The binder covers a patch of a YmdB family metallophosphoesterase from Mycoplasmopsis felis made up of one face of a helix, neighbouring loops and the edge of a β-sheet. This surface offers a mixture of hydrophobic side chains, charged groups and exposed backbone. The binder is a nanobody, and both chains are numbered sequentially, without an antibody numbering scheme. Nothing here is measured in the laboratory: all structures and effects on binding are computed.

Target sequence: MELKILFIGDIFGLPGIVTIEKHLQRIVKKHNIDFVIAQGENITGRKGLNELDYIRLTKAGINCFTMGNHVWANEDIYNFIHNSNVIRPLNIMSIYPGLGSKIFEIKNFRLRVSSLLGQTFNELLEPWKQTTSRFIYWCIWWN

Starting nanobody: QVQLQESGGGLVQPGGSLRLSCAASGTSIDDSYFGWYRQAPGKERELVASIFSKYGKTYAESVEGRFTISRDNVKNTLYLQMNSLKPEDTAMYYCRDIYRMSWGQGTQVTVSS

Structure prediction before any mutation:
């Protein structure tokens, strides 16, 4: 048994949304995709993500959104991040809302999706104690 | 005109079990994206479990291994089986049709300490 994961890079604004709506379902069916992850930080107004666009793209077939440094750019995120599959960076200060990592059960698999900021976005990072820095933007691993 | 009716809440001792039901009309459980949410006093509503595809589910880490989301397409009903209940599970539980942004009225779950 295999698990097929599609990752979609940046979706930029309305043209990006329309492209996903036109094509994603066909791609998912053709390749038997089991889980779709998208980078969601530039969707609404090309900076951030609001709930209406989140729902719209979820209907189009996206199961989970990883976010980067623009996660807070649209204030609507505070209204829905806790009740969504939006994954904000894990390695930011603990006062920020939402989750940096979530587990999804798909078929007989468990998939953990996490997002990480690299150190070039230091204003958001919680300093990691006494360790050599690594650039990790986001990762997916098997449990 | 989506209508979601939750039931099955109540008072239960720690370690006990409850099964919540959400009967849906005006929407189809198997054609939409459904989840269970909860809200404790003074806290924000949080996602507890959802079914996002035919074979895909997600759970809050605090309930993983204890709660099971399921559906019955014939009865058009969403379920949440809650086992090993803890006082911190005390909350109002809501069913949501996520695509239609529609909420049920909620059912209270109270776990006595």
């Amino acid at each position: 048994m295999e698990l097929k994961i599609l990752f979609i890079g940046d979706i930029f604004g309305l043209p990006g949304i329309v492209t996903i709506e036109k094509h994603l379902q066909r791609i998912v069916k053709k390749h038997n995709i089991d889980f779709v992850i998208a980078q969601g930080e530039n969707i609404t107004g090309r900076k951030g993500l609001n709930e209406l666009d989140y729902i719209r793209l979820t209907k189009a077939g996206i199961n989970c959104f990883t976010m980067g440094n623009h996660v807070w750019a649209n204030e609507d995120i505070y209204n829905f991040i806790h009740n969504s599959n939006v994954i904000r960076p894990l390695n930011i200060m603990s006062i920020y809302p939402g989750l940096g990592s979530k587990i999804f059960e798909i078929k007989n698999f468990r998939l953990r999706v996490s997002s990480l900021l690299g150190q070039t976005f230091n204003e958001l990072l919680e300093p990691w104690k006494q360790t050599t820095s690594r650039f990790i933007y986001w990762c997916i691993w098997w449990n | 005109q989506v209508q979601l009716q939750e039931s099955g809440g109540g008072l239960v001792q720690p370690g006990g079990s409850l099964r919540l039901s959400c009967a849906a009309s005006g929407t189809s459980i198997d054609d939409s994206y459904f989840g269970w949410y909860r809200q404790a006093p003074g806290k924000e509503r949080e996602l507890v479990a959802s079914i996002f595809s035919k074979y895909g589910k997600t759970y809050a880490e605090s309930v993983e291994g204890r709660f099971t989301i399921s559906r019955d397409n014939v009865k058009n009903t969403l379920y949440l089986q809650m086992n090993s209940l803890k006082p911190e599970d005390t909350a109002m539980y809501y069913c949501r049709d996520i695509y239609r942004m529609s909420w049920g009225q909620g059912t209270q779950v109270t776990v006595s300490s």

In the starting design, the binder's CDR3 lies against the target helix around E51, I55, T58 and K59. CDR2 runs alongside target residues I103 to K107, while CDR1 and part of the framework meet the loop carrying target N83 and N85. Each trial makes substitutions in the best design so far and is compared with it.

The first trial is G56I/Y59I, in CDR2. Binder G56 only grazes target E105 and I106, and Y59 rests against E105. Predicted binding is improved, and both substitutions are kept. I56 packs against target F35, probably supplying hydrophobic contact that glycine cannot, while I59 makes only light contact. Binder F52 shifts from target F35, F104 and I106 toward T58. Neither substitution is tested alone, so the credit is shared.

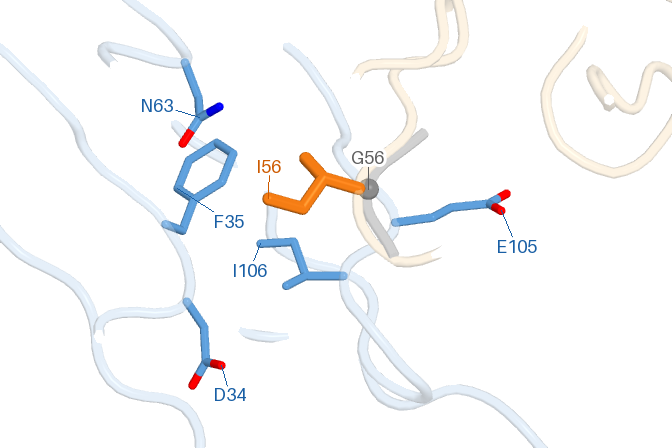
G56I beside target F35, E105 and I106, with the old side chain in gray, the new in orange and target residues in blue. Throughout, dashed lines are the polar contacts of just the one model drawn; some don't hold up in repeat predictions, and the text doesn't count them.

Trial 2 tries I59M/Y99E. Binder I59 brushes target I103 and E105, and Y99 lies on target T58 and K59. Computed binding goes down sharply, and the nanobody can no longer be placed reliably. Glutamate might seem a natural partner for the lysine, but it gives up the ring's broad packing surface, a plausible cause of the decline.

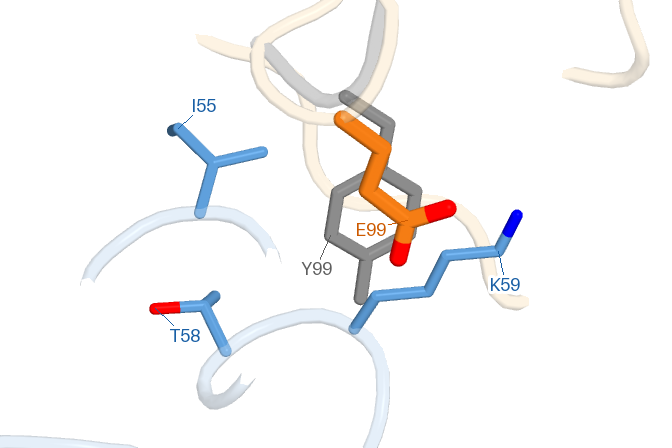
Y99E with target I55, T58 and K59.

Trial 3, F52T/Y99T, replaces two aromatic residues: binder F52, which touches target T58 and N63, and Y99 on the helix. The variant scores far below the best design so far and has no dependable pose. Threonine may be too short to fill either site.

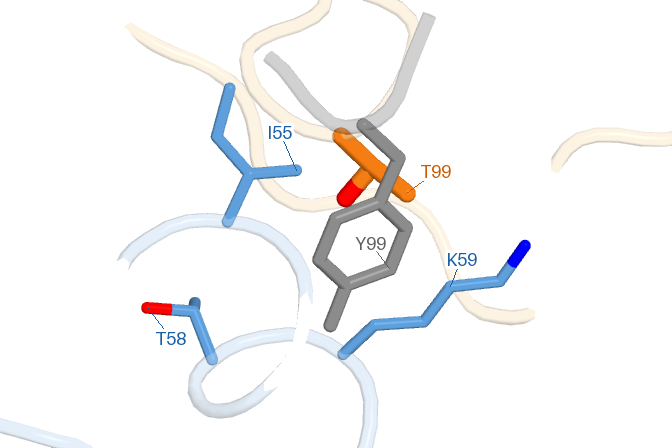
Y99T next to target I55, T58 and K59.

In trial 4, I59K/R96S changes the lightly engaged binder I59 and removes R96, which forms a salt bridge with target E51. The predicted effect is negative. K59 of the binder gains a salt bridge to target E105, but S96 has no lasting contact, and the framework loses contacts with target H82 and N83. The new charge pair apparently does not make up for these losses.

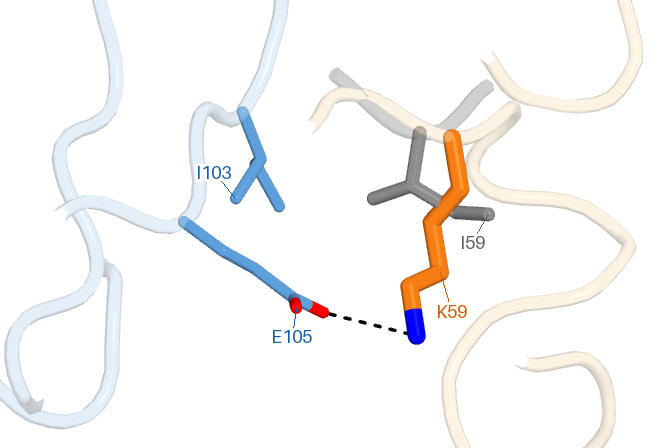
I59K near target I103 and E105.

Trial 5 makes R96F alone, putting a ring in place of the arginine paired with target E51. Predicted affinity decreases steeply, and no trustworthy complex emerges. This single substitution shows that the position matters, most likely because phenylalanine cannot complement the glutamate's negative charge.

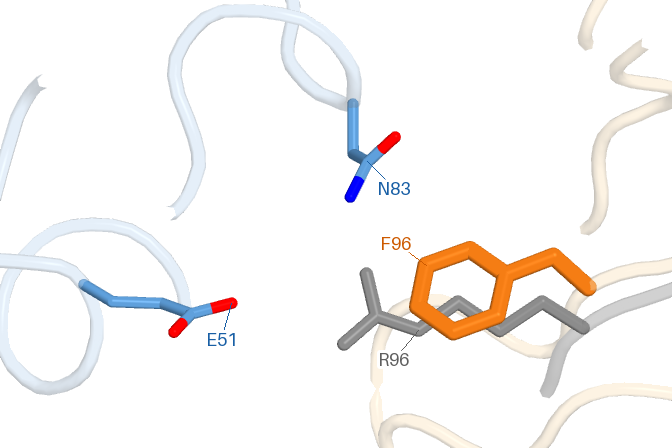
R96F with target E51 and N83.

Trial 6, R96L/Y99R, replaces the partner of target E51 and puts an arginine where the tyrosine covers target T58 and K59. Predicted binding is greatly reduced, leaving the pose uncertain. Leucine cannot form the salt bridge, and the relocated positive charge may be repelled by target K59.

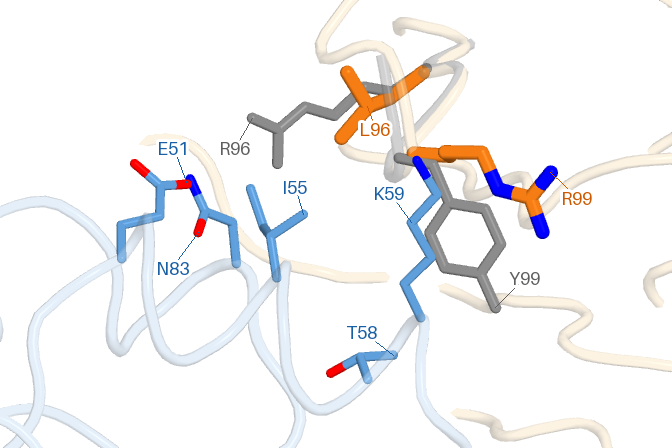
R96L/Y99R overlaid on the earlier design's pose, with target E51, I55, T58, K59 and N83.

Trial 7 is I59Y/Y99D. It restores the original tyrosine where binder I59 skims target I103 and E105, and exchanges the ring on target T58 and K59 for aspartate. The predicted effect is strongly negative, with no reliable placement. Since the starting design accommodates Y59, suspicion falls mainly on the short, charged D99.

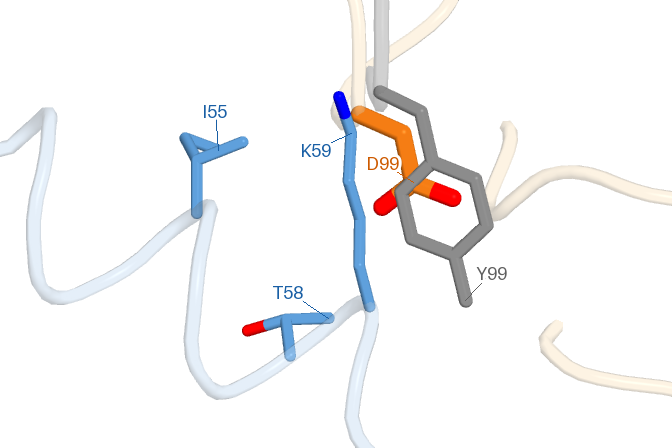
Y99D beside target I55, T58 and K59.

Trial 8 introduces Y33R/Y99K. Binder Y33, in CDR1, packs against target T58 and hydrogen-bonds to N85, while Y99 meets T58 and K59. Computed binding falls a long way, and the model finds no convincing pose. Removing both rings around target T58 and adding positive charge near K59 could each contribute.

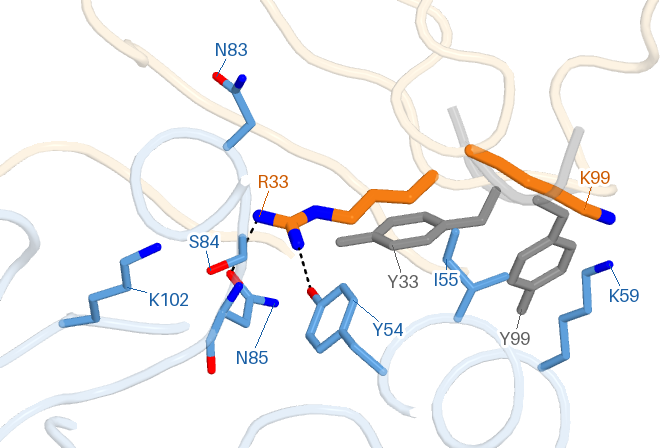
Y33R/Y99K among target Y54, I55, K59 and N85.

Trial 9 makes Y99W, again changing the residue that lies on target T58 and K59. Predicted affinity increases, and W99 is carried forward. Tryptophan keeps both packing contacts and adds a hydrogen bond to T58, although binder Y33 stops packing against that threonine. The indole probably suits this site because it combines a wide, flat surface with a hydrogen-bond donor.

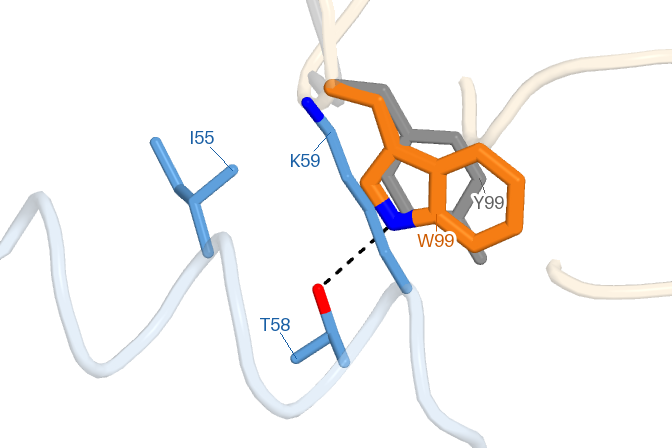
Y99W with target I55, T58 and K59.

Trial 10 is Y33F/K57D. Binder Y33 hydrogen-bonds to target N85, and K57 pairs its backbone with that of target E105. The variant scores well below the best design so far, and its position on the target is unresolved. Phenylalanine lacks the tyrosine's hydroxyl, and aspartate brings negative charge near E105; either could be responsible.

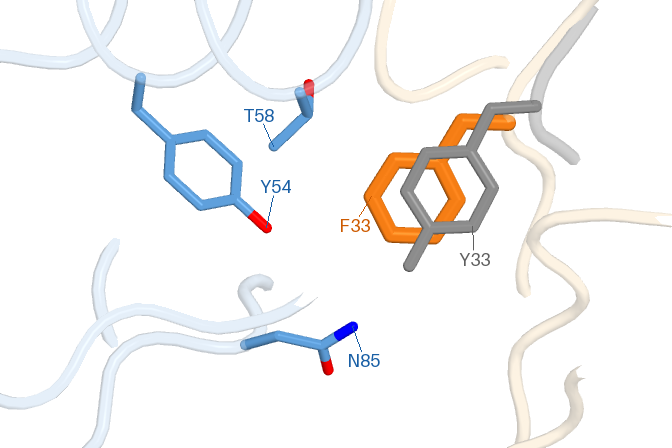
Y33F near target Y54, T58 and N85.

Trial 11, R96H/W99Y, alters the salt bridge to target E51 and reverts the tryptophan bonded to target T58. Predicted binding is much reduced. Y99 still packs against T58 and K59 but lacks the hydrogen bond, and H96 finds no stable partner. Histidine is shorter than arginine and mostly uncharged, so it likely adds its own cost to that of the reversion.

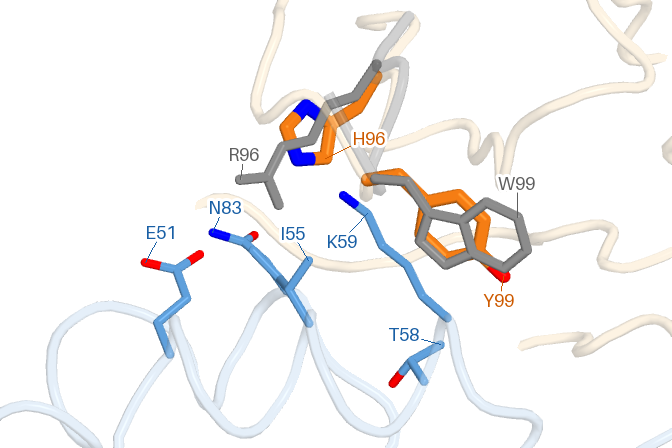
R96H/W99Y with target E51, I55, T58 and K59.

Trial 12 tests F52L/Y55F. Binder F52 now only skims target T58, I62 and N63, while Y55 packs against target K107 and hydrogen-bonds to it through the backbone. Predicted binding is essentially unchanged, and the pair is not adopted. L52 contacts N63, F55 keeps the interactions with K107, and binder I56 gains contact with target I106. Hydrophobic bulk seems sufficient here, and the hydroxyl at 55 appears dispensable.

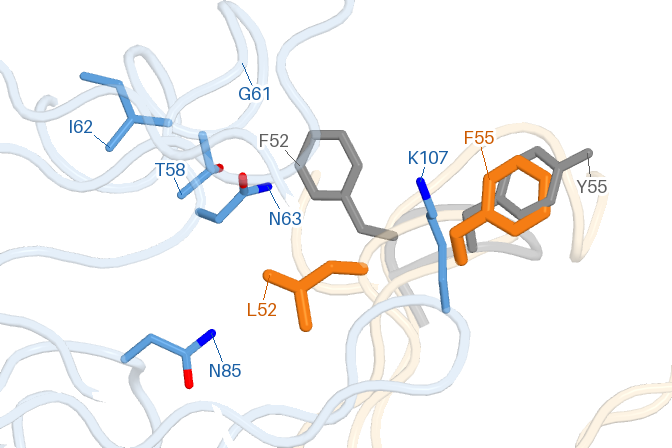
F52L/Y55F beside target T58, I62, N63 and K107.

Trial 13 is R100N/M101Q, in CDR3. Binder R100 has no persistent target contact, and M101 rests on target I55. Computed binding goes up, and both substitutions stay. N100 remains unengaged and Q101 still touches I55, so the local contacts do not explain the gain. It may be indirect: binder Y33 now hydrogen-bonds to target Y54 and packs against Y54 and T58, though some contacts along the strand are lost.

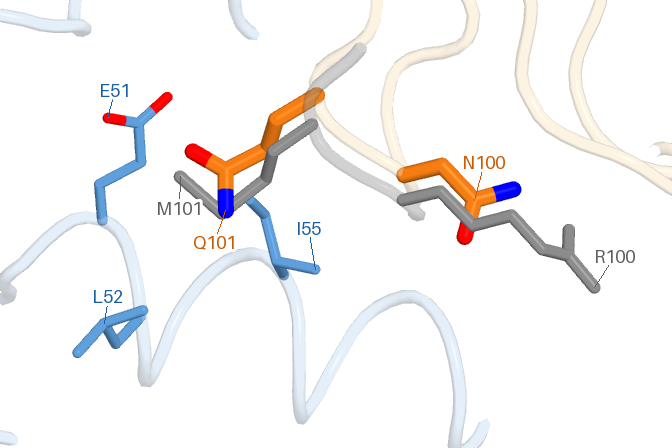
R100N/M101Q near target E51, L52 and I55.

Trial 14 makes F52H/I56N. At this stage binder F52 packs against target T58, I62 and N63, and I56 against F35, N63 and I106. Predicted affinity decreases markedly. H52 forms hydrogen bonds to N63 and the backbone of T58, but N56 retains only F35, and binder Y55 loses its backbone bond to target K107. The polar groups probably fail to repay the lost hydrophobic packing and the cost of shedding their water.

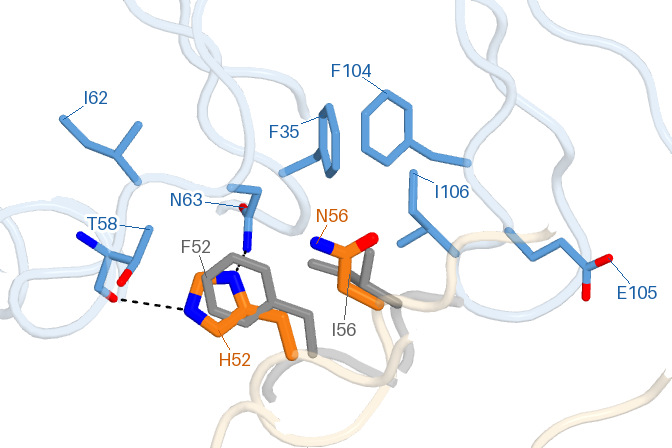
F52H/I56N with target F35, T58, N63 and I106.

Trial 15, Y55D/I56T, changes the ring on target K107 and the isoleucine against target F35, N63 and I106. The predicted effect is negative. D55 forms no salt bridge with K107, loses the backbone bond and merely grazes target E105, while T56 touches only F35. These smaller, more polar residues seem to seat the loop less well.

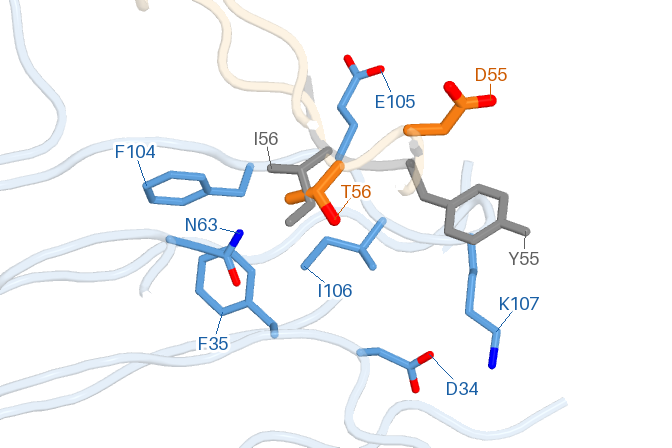
Y55D/I56T among target F35, E105, I106 and K107.

Trial 16 tries F52N/Y55G, removing the ring beside target T58, I62 and N63 and the ring on K107. It scores below the best design so far. N52 hardly reaches N63, and G55 only brushes target E105. The backbone bond to K107 disappears too, suggesting that a bulky side chain helps hold this stretch of backbone in place.

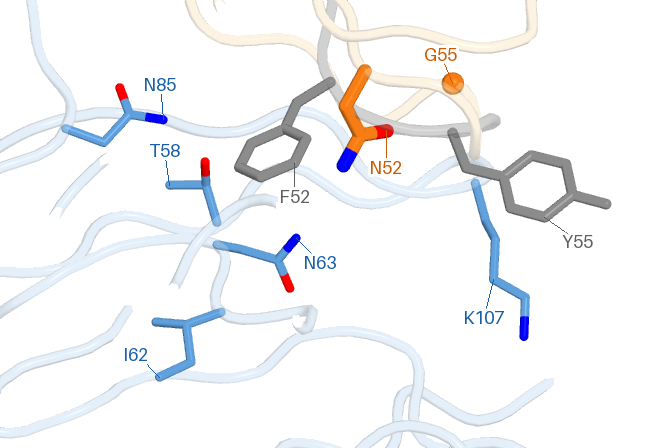
F52N/Y55G near target T58, I62, N63 and K107.

Trial 17 is Y33M/R96Y. Binder Y33 hydrogen-bonds to target Y54 and N85 and packs against Y54 and T58, while R96 pairs with E51. Computed binding goes down heavily. M33 keeps only faint contact with Y54 and N85, and Y96 lies against target N83 instead of E51. New contacts form elsewhere, but they apparently cannot offset the missing salt bridge and hydrogen bonds.

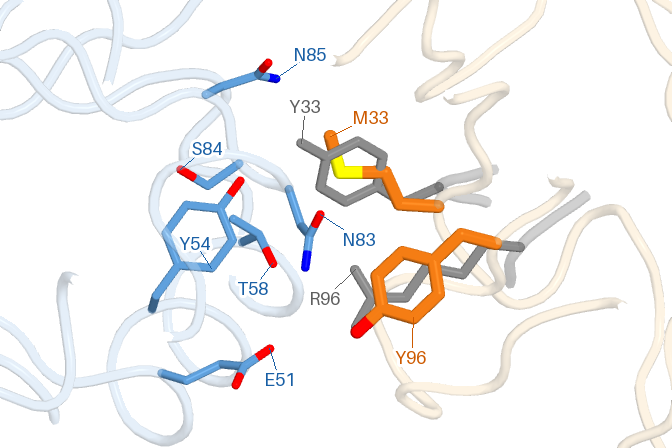
Y33M/R96Y with target E51, Y54, N83 and N85.

Trial 18 makes T58S/I98L. The binder's T58 packs against target K102 and F104, and its I98 only just reaches target I55. Predicted binding is improved, and the pair is retained. S58 keeps the contact with F104, and L98 packs against I55, perhaps because leucine branches farther from the backbone. The framework also gains contacts with target H82 and S84, while binder Y33 lets go of Y54. The gain cannot be assigned to either substitution alone.

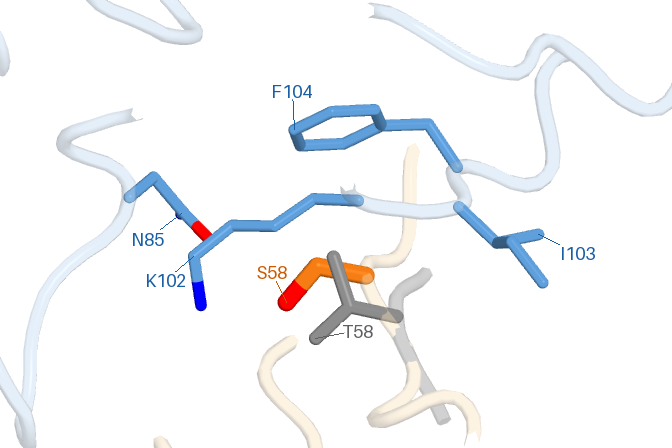
T58S beside target N85, K102, I103 and F104.

The best design overall comes from trial 18 and carries G56I/T58S/Y59I/I98L/Y99W/R100N/M101Q. It scores far above the starting design, and its interface is predicted with confidence.

Final nanobody: QVQLQESGGGLVQPGGSLRLSCAASGTSIDDSYFGWYRQAPGKERELVASIFSKYIKSIAESVEGRFTISRDNVKNTLYLQMNSLKPEDTAMYYCRDLWNQSWGQGTQVTVSS

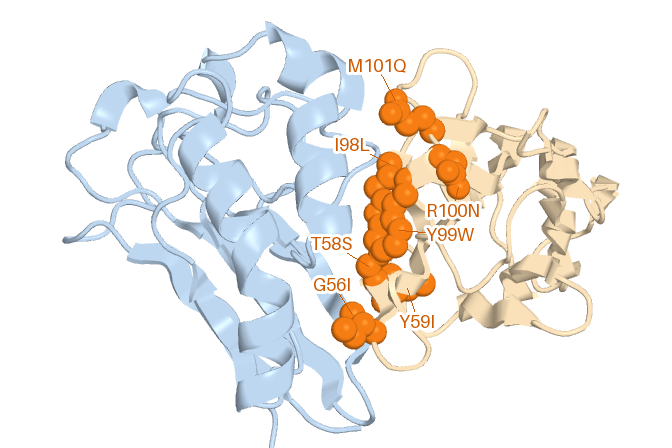
The final complex, with the target in pale blue, the binder in pale orange and side chains that differ from the start as orange spheres.

On the target helix, the predictions favor arginine at binder position 96 to pair with E51, and a large aromatic residue at 99 to cover T58 and K59, with tryptophan ahead of tyrosine. Leucine at 98 and glutamine at 101 fit against target I55. Tyrosine at 33 supplies a hydrogen bond to target N85, and binder framework residues Y37, E44 and L47 cover the loop from H82 to S84.

Along the target's sheet edge, the predictions favor backbone pairing of binder residues 55, 57 and 59 with K107, E105 and I103, flanked by salt bridges from binder E61 and E64 to target R112 and R110. The preferred side chains are phenylalanine or leucine at 52 near target N63, an aromatic ring at 55 on K107, and isoleucine at 56 against F35.

The substitutions to avoid are those that remove R96, put a small or charged residue at 99, replace Y33, or make 52, 55 and 56 small or polar. Apart from R96F, that evidence comes from paired substitutions, so it is less certain for any one position. In these predictions, a new salt bridge or hydrogen bond does not rescue a design that gives up its main existing contacts.